Researcher: The target is the enamine deaminase RidA from Hyphomicrobiales.

Target sequence: MMLERLNPASAPQPASAYSQAVAHSAGARRLVLSGQIGMTPGGEIVEGLEAQISQAFANFMAIVNAAGLGPEHVVKIVVYMVAGGDVAAYRRIRDKVFGAYPPASTYVVVAGLADPRFLFEVEGEAVG

Starting binder: RRRLDLELIDAAGDSSPGEVADEFTAPNGQLVVLFFATDSAGRRHFGVAYVDPERIERSYVRLELDGRRYVVDSVSDDRVRLRAR

This is the structural model for those sequences.
């Protein structure tokens, strides 16, 4: 069940609070999440980038929790930020969500998401 | 700055503290509170509350704990109370 977080000296050190790699044992149950956006379960899109980031992570973690898992079980996230977005806001909120358990992370700037009102999307995987 | 207290009232009426991780004001004027709450099995859940201090009925909570959704019950200068629905 334990994830091994790797930041070897043979690679660049992470530029922020993420892991260069996360390893897990063979045969672990794997949870693969659909991308989460800043939308409430009732279909309301929250206003503002920081609120959308927060809502997207709350949705993401609600799914992780429904599988009986927590932030320490998240292996990898992939983040899609619409151009002009504030990466510092994302990093601050991500760090609150994951705390001492930085997942592997990819951050991509995109021209847009499925709806022009969506400013942020996060997908990822957890094991356990 | 000042500490914000977060209180959760479960379905049985029992109170427990929430762990406030951050807060900020959204463009629409709502106070956004990032927090953790612990379920009956001891697992921490990440939640977000969007608090409208002038129109509490417009507030929203993204948290499901022990099968219950939560709502904002009351707001004061230094405390937000959430209640299981």
């Amino acid at each position: 069940m334990m994830l091994e977080r790797l930041n070897p000296a043979s690679a660049p050190q992470p530029a922020s609070a993420y892991s260069q790699a996360v390893a897990h044992s063979a045969g672990a149950r794997r949870l693969v999440l659909s991308g989460q956006i800043g939308m409430t379960p009732g279909g309301e899109i929250v206003e503002g980038l920081e609120a959308q980031i927060s809502q997207a992570f709350a949705n993401f973690m609600a799914i992780v929790n429904a599988a009986g898992l927590g932030p320490e079980h998240v292996v990898k996230i992939v983040v899609y930020m619409v151009a002009g977005g504030d990466v510092a806001a994302y990093r601050r909120i991500r760090d609150k969500v994951f705390g001492a358990y930085p997942p592997a992370s990819t951050y991509v700037v995109v021209a847009g998401l499925a709806d022009p009102r969506f400013l942020f999307e996060v997908e990822g995987e957890a094991v356990g | 700055r000042r500490r914000l207290d977060l209180e959760l009232i479960d379905a049985a009426g029992d109170s427990s503290p929430g762990e406030v991780a951050d807060e900020f004001t959204a463009p629409n004027g709502q106070l956004v509170v990032l927090f953790f709450a612990t379920d009956s099995a001891g697992r921490r859940h990440f939640g977000v509350a969007y608090v409208d201090p002038e129109r509490i009925e417009r507030s929203y909570v993204r948290l499901e704990l022990d099968g219950r959704r939560y709502v904002v019950d009351s707001v004061s200068d230094d405390r937000v109370r959430l209640r299981a629905r």

All structures and outcomes here are computational predictions, not laboratory measurements.

The first trial changes the binder's Phe46 to Val on strand 5, and Tyr60 to Met and Arg62 to Leu on strand 6. Phe46 rests against the target's Phe57, Ala58, Met61 and Val97, and Tyr60 against its Thr40. Arg62 touches target Pro41, Gln55 and Ala58 and hydrogen-bonds to Asn59. Is it true that these substitutions would leave binding unaffected?

Modeller: No, predicted binding drops, so the starting design remains the parent. The variant has no reliable placement on the target. Valine may be too small for the hydrophobic patch under Phe46, but the three effects cannot be separated.

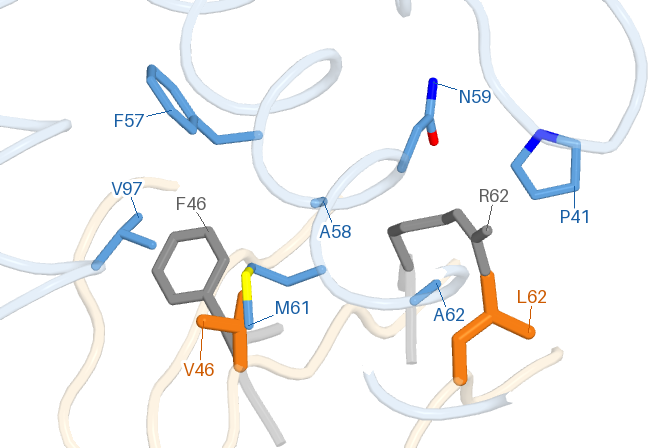
Phe46 to Val and Arg62 to Leu near target Pro41, Phe57, Asn59 and Met61, with old side chains gray, new ones orange and target residues blue. The close-ups each come from a single predicted structure, whose polar contacts are dashed; the description keeps to bonds found in a majority of the models.

Researcher: Does Arg62 to Ser alone, replacing the side chain that meets target Pro41, Gln55, Ala58 and Asn59, favour binding or disfavour it?

Modeller: It strongly favours predicted binding, and this variant becomes the parent. Ser62 hydrogen-bonds to target Gln55, and binder Leu34 gains contact with target Ser54. A small polar residue may let the sheet settle against the target helix better than a long arginine does.

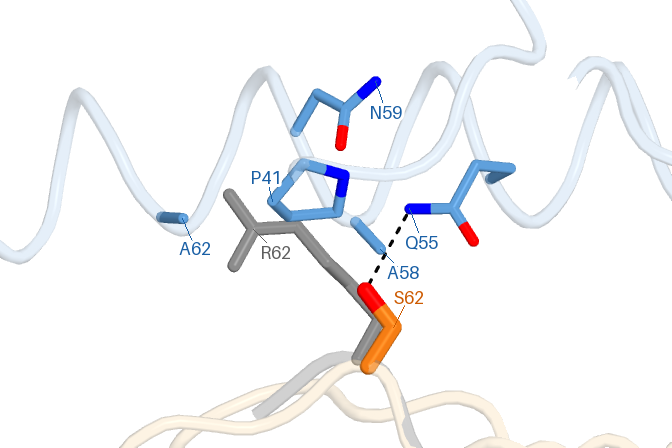
Arg62 to Ser beside target Pro41, Gln55 and Asn59.

Researcher: Binder Asn28, in a loop, lies against target Glu47. Explain briefly how Asn28 to Asp changes binding.

Modeller: It sharply erodes modelled binding, so Asn28 stays. The aspartate only grazes Glu47. Since the two side chains are nearly the same size, repulsion between negative charges is the likely cause.

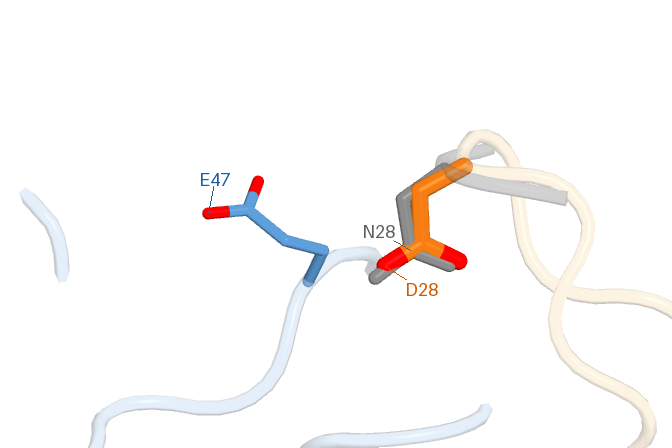
Asn28 to Asp beside target Glu47.

Researcher: Next come Asp22 to Lys on strand 3, Phe46 to Val and Tyr60 to Phe. In the parent, Asp22 forms a salt bridge with target Arg92, Phe46 touches target Phe57, Ala58 and Val97, and Tyr60 meets target Thr40 and Pro41. Is this variant better, worse or the same?

Modeller: Far worse in the prediction, and it is dropped. No dependable bound arrangement emerges. Reversing the charge facing Arg92 and shrinking a hydrophobic anchor could both contribute.

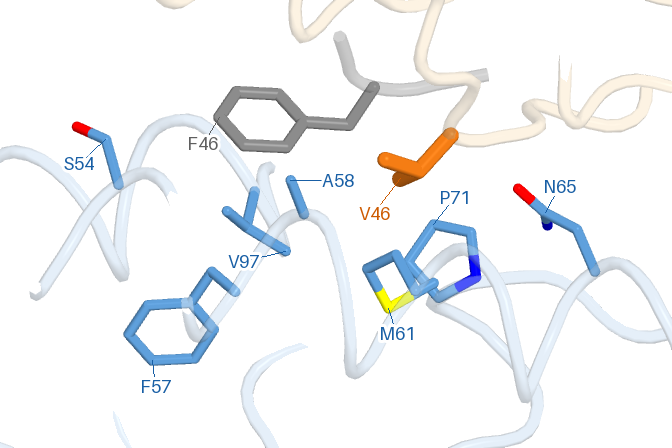
Phe46 to Val among target Phe57, Ala58, Met61 and Val97.

Researcher: Now take Phe46 to Asp, Tyr50 to Lys and Ser62 to Met. Phe46 covers that same hydrophobic patch, Tyr50 on strand 5 touches target Val46, and both Tyr50 and Ser62 hydrogen-bond to target Gln55. Would binding be unaffected?

Modeller: No, it is expected to fall steeply, and the parent stands. The new contacts are too uncertain to describe. Burying a carboxylate among nonpolar residues is generally costly, and replacing both partners of Gln55 may add to the loss.

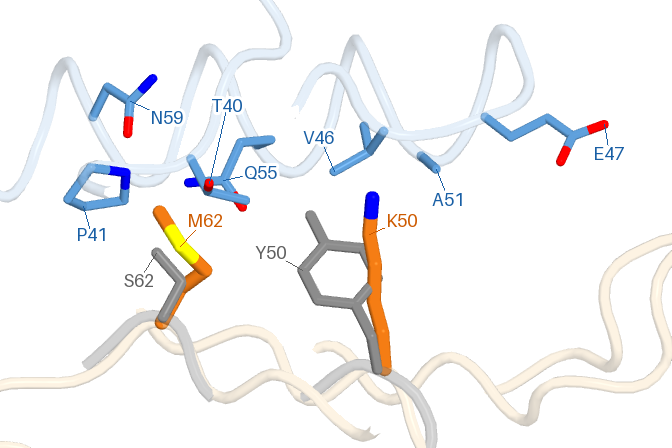
Ser62 to Met and Tyr50 to Lys, laid onto the parent's pose, near target Pro41, Val46 and Gln55.

Researcher: Binder Tyr60 leans on target Thr40 and Pro41. Does Tyr60 to Met by itself favour binding or disfavour it?

Modeller: Neither, it seems: computed binding is about the same, and the parent keeps Tyr60. Methionine still touches target Thr40 and trades Pro41 for Glu44. This suggests that the target loop does not need an aromatic ring here.

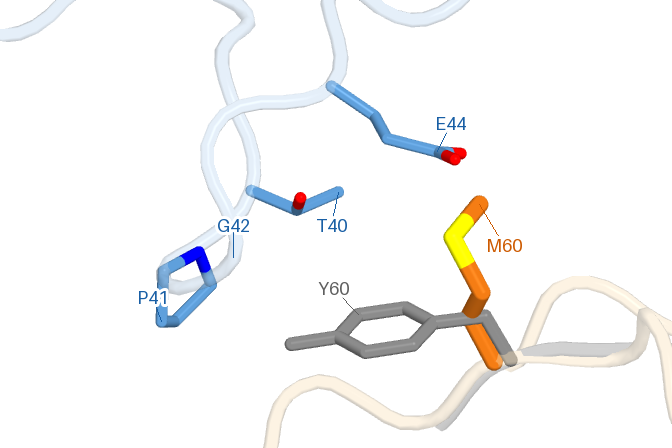
Tyr60 to Met beside target Thr40, Pro41 and Glu44.

Researcher: Binder Phe24 on strand 3 covers target Glu50 and Ala51, Asn28 meets target Glu47, and Ser62 bonds to target Gln55. How do Phe24 to Lys, Asn28 to Thr and Ser62 to Tyr together change binding?

Modeller: They greatly weaken predicted binding, and none is kept. The binder cannot be placed with confidence. Lost aromatic packing at position 24 and added bulk at 62 are plausible causes, though neither is isolated.

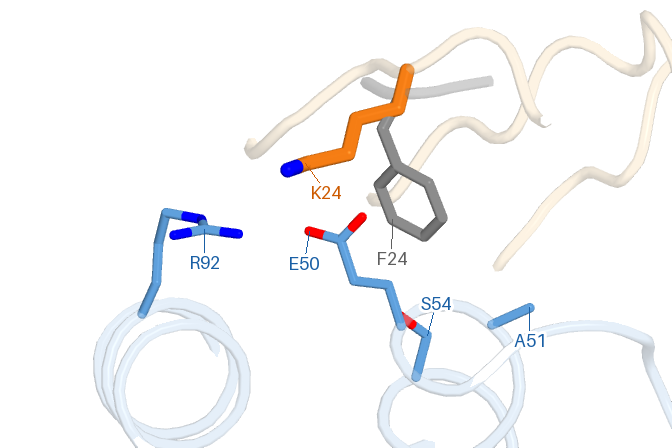
Phe24 to Lys, laid onto the parent's pose, near target Glu50, Ala51 and Arg92.

Researcher: Consider Tyr50 to Gln, Tyr60 to Asn and Ser62 to His. Tyr50 touches target Val46, Tyr60 touches target Thr40 and Pro41, and Tyr50 and Ser62 share target Gln55 as a hydrogen-bond partner. Is the variant better than the parent, worse or the same?

Modeller: Much worse, as modelled, so it is set aside. Yet Gln50 keeps the tyrosine's contacts, and Asn60 touches target Thr40 and bonds to Glu44. His62 reaches target Pro41 and Ala58 and bonds to Gln55 and Asn59. These contacts do not explain the loss, although the histidine's footprint resembles that of the less favourable Arg62.

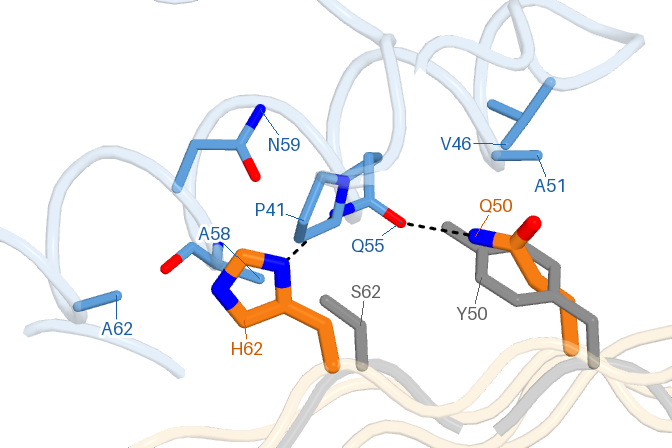
Ser62 to His and Tyr50 to Gln near target Val46, Gln55 and Asn59.

Researcher: On binder strand 4, Gln30 has no steady target contact and Phe36 touches target Lys96, while Tyr60 still meets target Thr40 and Pro41. Is it true that Gln30 to Arg, Phe36 to Trp and Tyr60 to Ser would leave binding unaffected?

Modeller: No, predicted binding rises, and all three pass into the new parent. Arg30 forms a salt bridge with target Glu44, which Ser60 only brushes. Trp36 lies against target Pro71 and Val97 and hydrogen-bonds to the Lys96 backbone, something a phenylalanine ring cannot do. The charge pair and the larger ring may both help, but their shares are unknown.

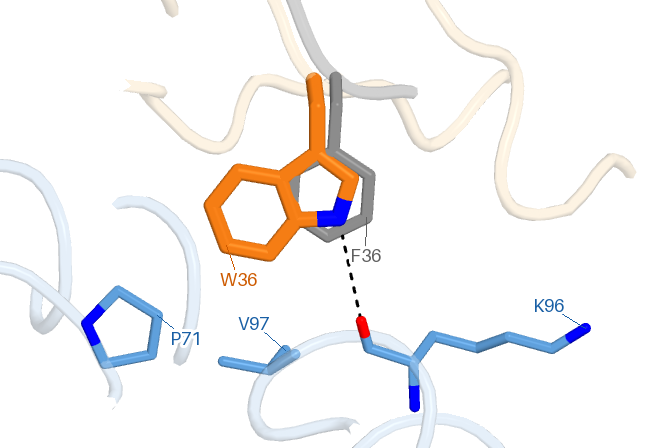
Phe36 to Trp beside target Pro71, Lys96 and Val97.

Researcher: Binder Leu34 on strand 4 sits against target Ser54 and Ile93. Does Leu34 to Phe favour binding or disfavour it?

Modeller: It heavily disfavours computed binding, so leucine stays. Phenylalanine touches the same residues, but contacts shift elsewhere. Although some packing is gained, binder Trp36 and Tyr50 lose their hydrogen bonds, and binder Arg43 loses its packing against target Gly68. The ring probably wedges the surfaces out of register.

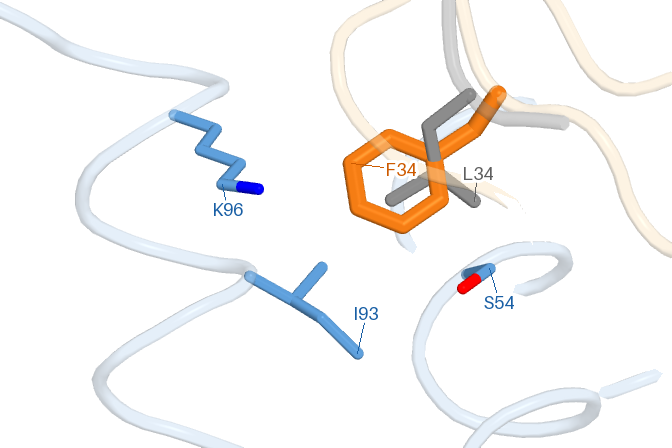
Leu34 to Phe near target Ser54, Ile93 and Lys96.

Researcher: Explain how Phe24 to Arg, replacing the ring over target Glu50 and Ala51, changes binding.

Modeller: It severely erodes predicted binding and is not carried forward. Arg24 makes a salt bridge with target Glu50, but loses Ala51 and comes close to the target's positive Arg92. Binder Asp22 loses its bridge to Arg92, and Tyr50 its bond to target Gln55. The new charge pair apparently cannot repay that disruption.

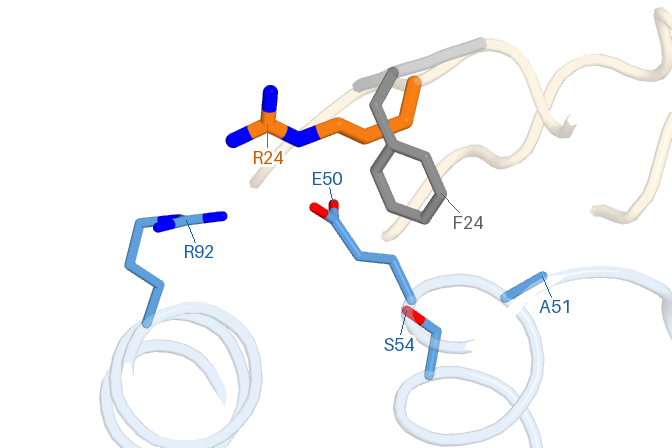
Phe24 to Arg near target Glu50, Ala51 and Arg92.

Researcher: Binder Asp22 pairs with target Arg92. Is the Asp22 to Arg variant better, worse or the same as the parent?

Modeller: Far worse by prediction, leaving the parent unchanged. Arg22 bridges to target Glu50 but sits near Arg92, and binder Tyr50 shifts from target Gln55 to Glu44 and the Glu47 backbone. Turning attraction to Arg92 into repulsion is the likely cost.

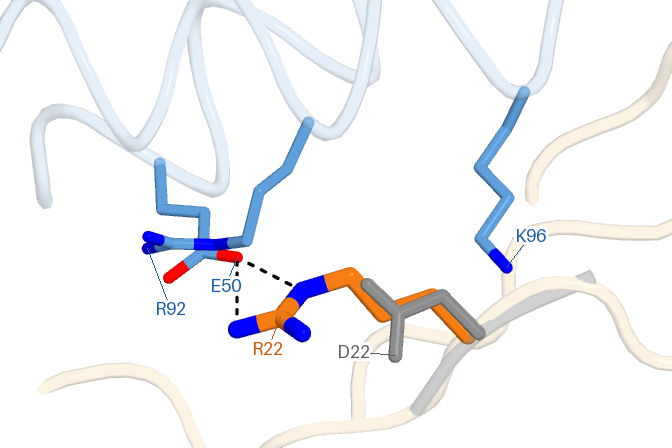
Asp22 to Arg near target Glu50, Arg92 and Lys96.

Researcher: Next are Leu34 to Val, His45 to Tyr and Ser62 to Tyr. Leu34 contacts target Ser54 and Ile93, His45 on strand 5 touches and hydrogen-bonds to target Asn65, and Ser62 bonds to target Gln55. Would these leave binding as it is?

Modeller: No, modelled binding drops, and the parent is retained. Val34 scarcely reaches Ser54, and Tyr45 touches Asn65 without the hydrogen bond. Tyr62 exchanges its bond for packing against target Thr40 and Pro41, while binder Arg43 loses packing with target Gly68. Any of these losses could matter.

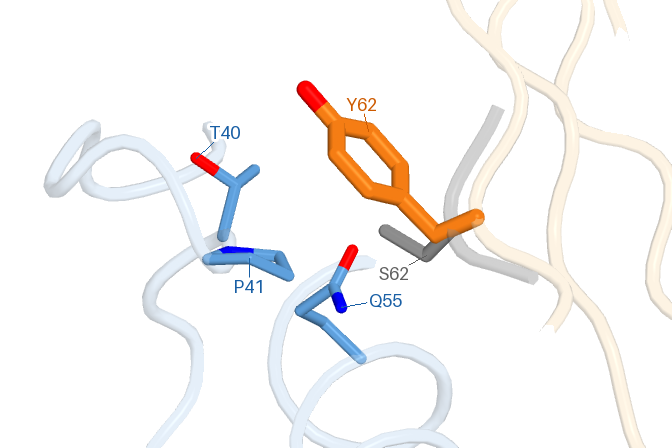
Ser62 to Tyr beside target Thr40, Pro41 and Gln55.

Researcher: Binder Ala26 on strand 3 just brushes target Glu47. Arg43 on strand 5 touches target Gly68 and bonds to its backbone, and Tyr50 engages target Val46 and Gln55. How do Ala26 to Ser, Arg43 to Asp and Tyr50 to Arg fare: favourable or unfavourable?

Modeller: Very unfavourable for predicted binding, so all are discarded. Ser26 remains marginal, Asp43 has no steady contact, and binder Pro27 loses touch with Glu47. Arg50 keeps target Val46 but gives up Gln55 for a salt bridge with Glu44. Losing the bonds to Gly68 and Gln55 may outweigh that bridge.

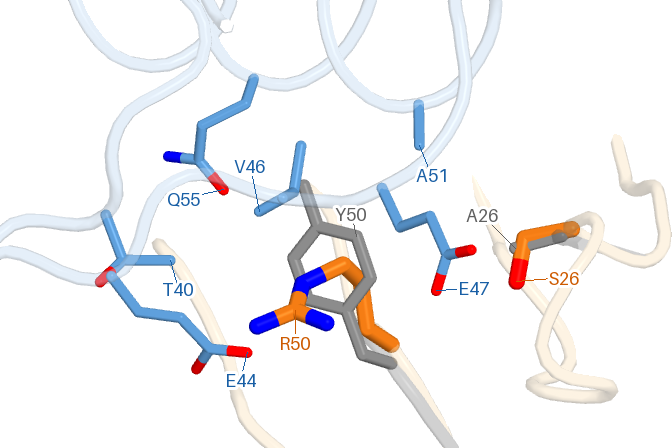
Tyr50 to Arg and Ala26 to Ser near target Glu44, Val46, Glu47 and Gln55.

Researcher: How does Asp22 to Lys alone, replacing the salt-bridge partner of target Arg92, change binding?

Modeller: It cuts expected binding sharply, and Asp22 stays. Lys22 pairs with target Glu50 and touches Ile93, but also lies close to Arg92. Lysine and arginine behave alike here, which points to the positive charge as the problem.

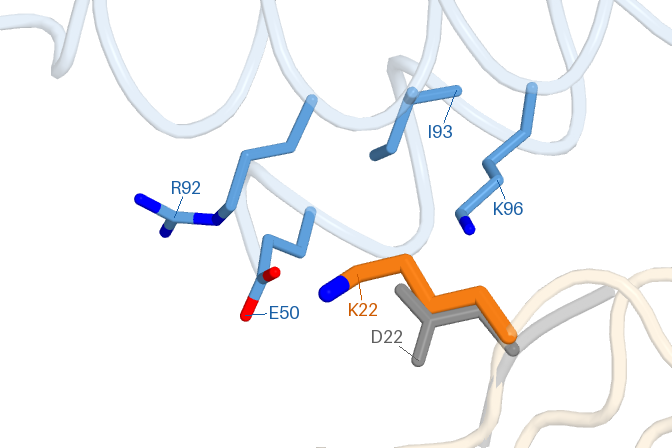
Asp22 to Lys near target Glu50, Arg92 and Ile93.

Researcher: Take Asp22 to Gln, Leu34 to Lys and Phe46 to Met. On the target, Asp22 pairs with Arg92, Leu34 meets Ser54 and Ile93, and Phe46 covers Phe57, Ala58, Met61 and Val97. Is this better, worse or the same?

Modeller: Much worse in the prediction, so the parent holds. There is no trustworthy pose to read contacts from. The combination removes a charge pair, puts a charge beside Ile93 and swaps a rigid ring for a flexible chain, each a possible cause.

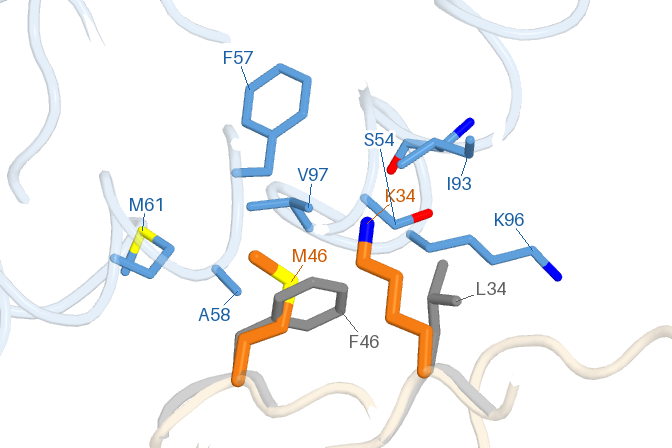
Phe46 to Met and Leu34 to Lys, laid onto the parent's pose, near target Phe57, Met61, Ile93 and Val97.

Researcher: Binder Tyr50 lies against target Val46 and Gln55 and hydrogen-bonds to the latter. Is it true that Tyr50 to His would leave binding unaffected?

Modeller: No, predicted binding rises, and the variant becomes the parent. His50 keeps the Val46 contact and the Gln55 bond, while binder Val48 gains contact with target Ala58. A compact polar ring may fit more comfortably, but the contacts do not settle it, since that Val48 gain also appears in losing variants.

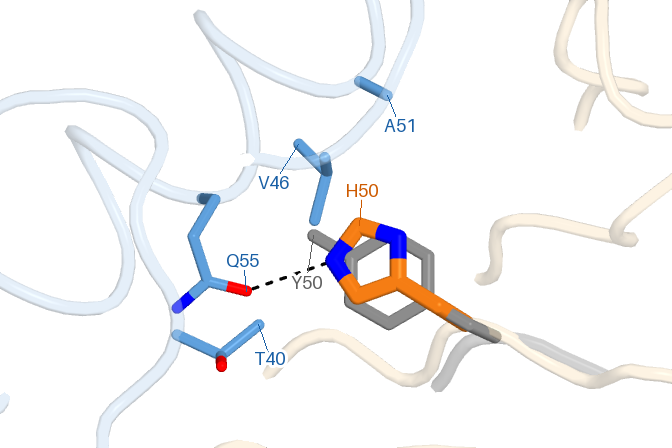
Tyr50 to His beside target Val46, Ala51 and Gln55.

Researcher: Which design ranks best overall?

Modeller: The one carrying Gln30 to Arg, Phe36 to Trp, Tyr50 to His, Tyr60 to Ser and Arg62 to Ser. It is predicted to bind far better than the start, with a confidently modelled interface.

Final binder: RRRLDLELIDAAGDSSPGEVADEFTAPNGRLVVLFWATDSAGRRHFGVAHVDPERIERSSVSLELDGRRYVVDSVSDDRVRLRAR

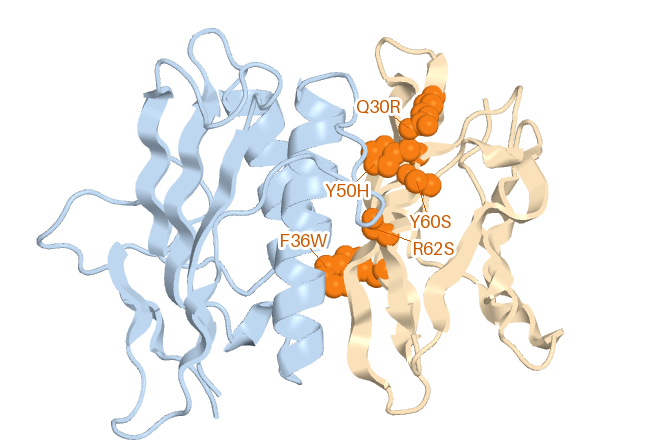
The whole final complex, with the target pale blue, the binder pale orange and side chains that differ from the start as orange spheres.

Researcher: What does this target want from a binder?

Modeller: The predictions favour a sheet that lays well-fitted hydrophobic side chains against the target's helices. Binder Phe24 covers target Glu50 and Ala51, and Leu34 fits target Ser54 and Ile93, where phenylalanine seems too large. Binder Phe46 covers target Phe57, Ala58, Met61 and Val97, though its replacements all come in combinations.

Around that core, they favour compact hydrogen-bonding partners for target Gln55, namely His50 and Ser62, and neutral Asn28 beside target Glu47. The best design also retains His45 against target Asn65 and Arg43 against target Gly68. Arg30 facing target Glu44 and Trp36 bonding to the target's Lys96 backbone are favoured as a group with Ser60, a position that appears tolerant.

Position 22 does best as aspartate among the residues tried, although in the final model it rests against target Lys96 and the Arg92 bridge is not evident. The predictions argue against positive charge at binder positions 22 and 24, negative charge at 28, and bulk at 62. An added salt bridge or a wider footprint is no gain if it disturbs the surrounding fit.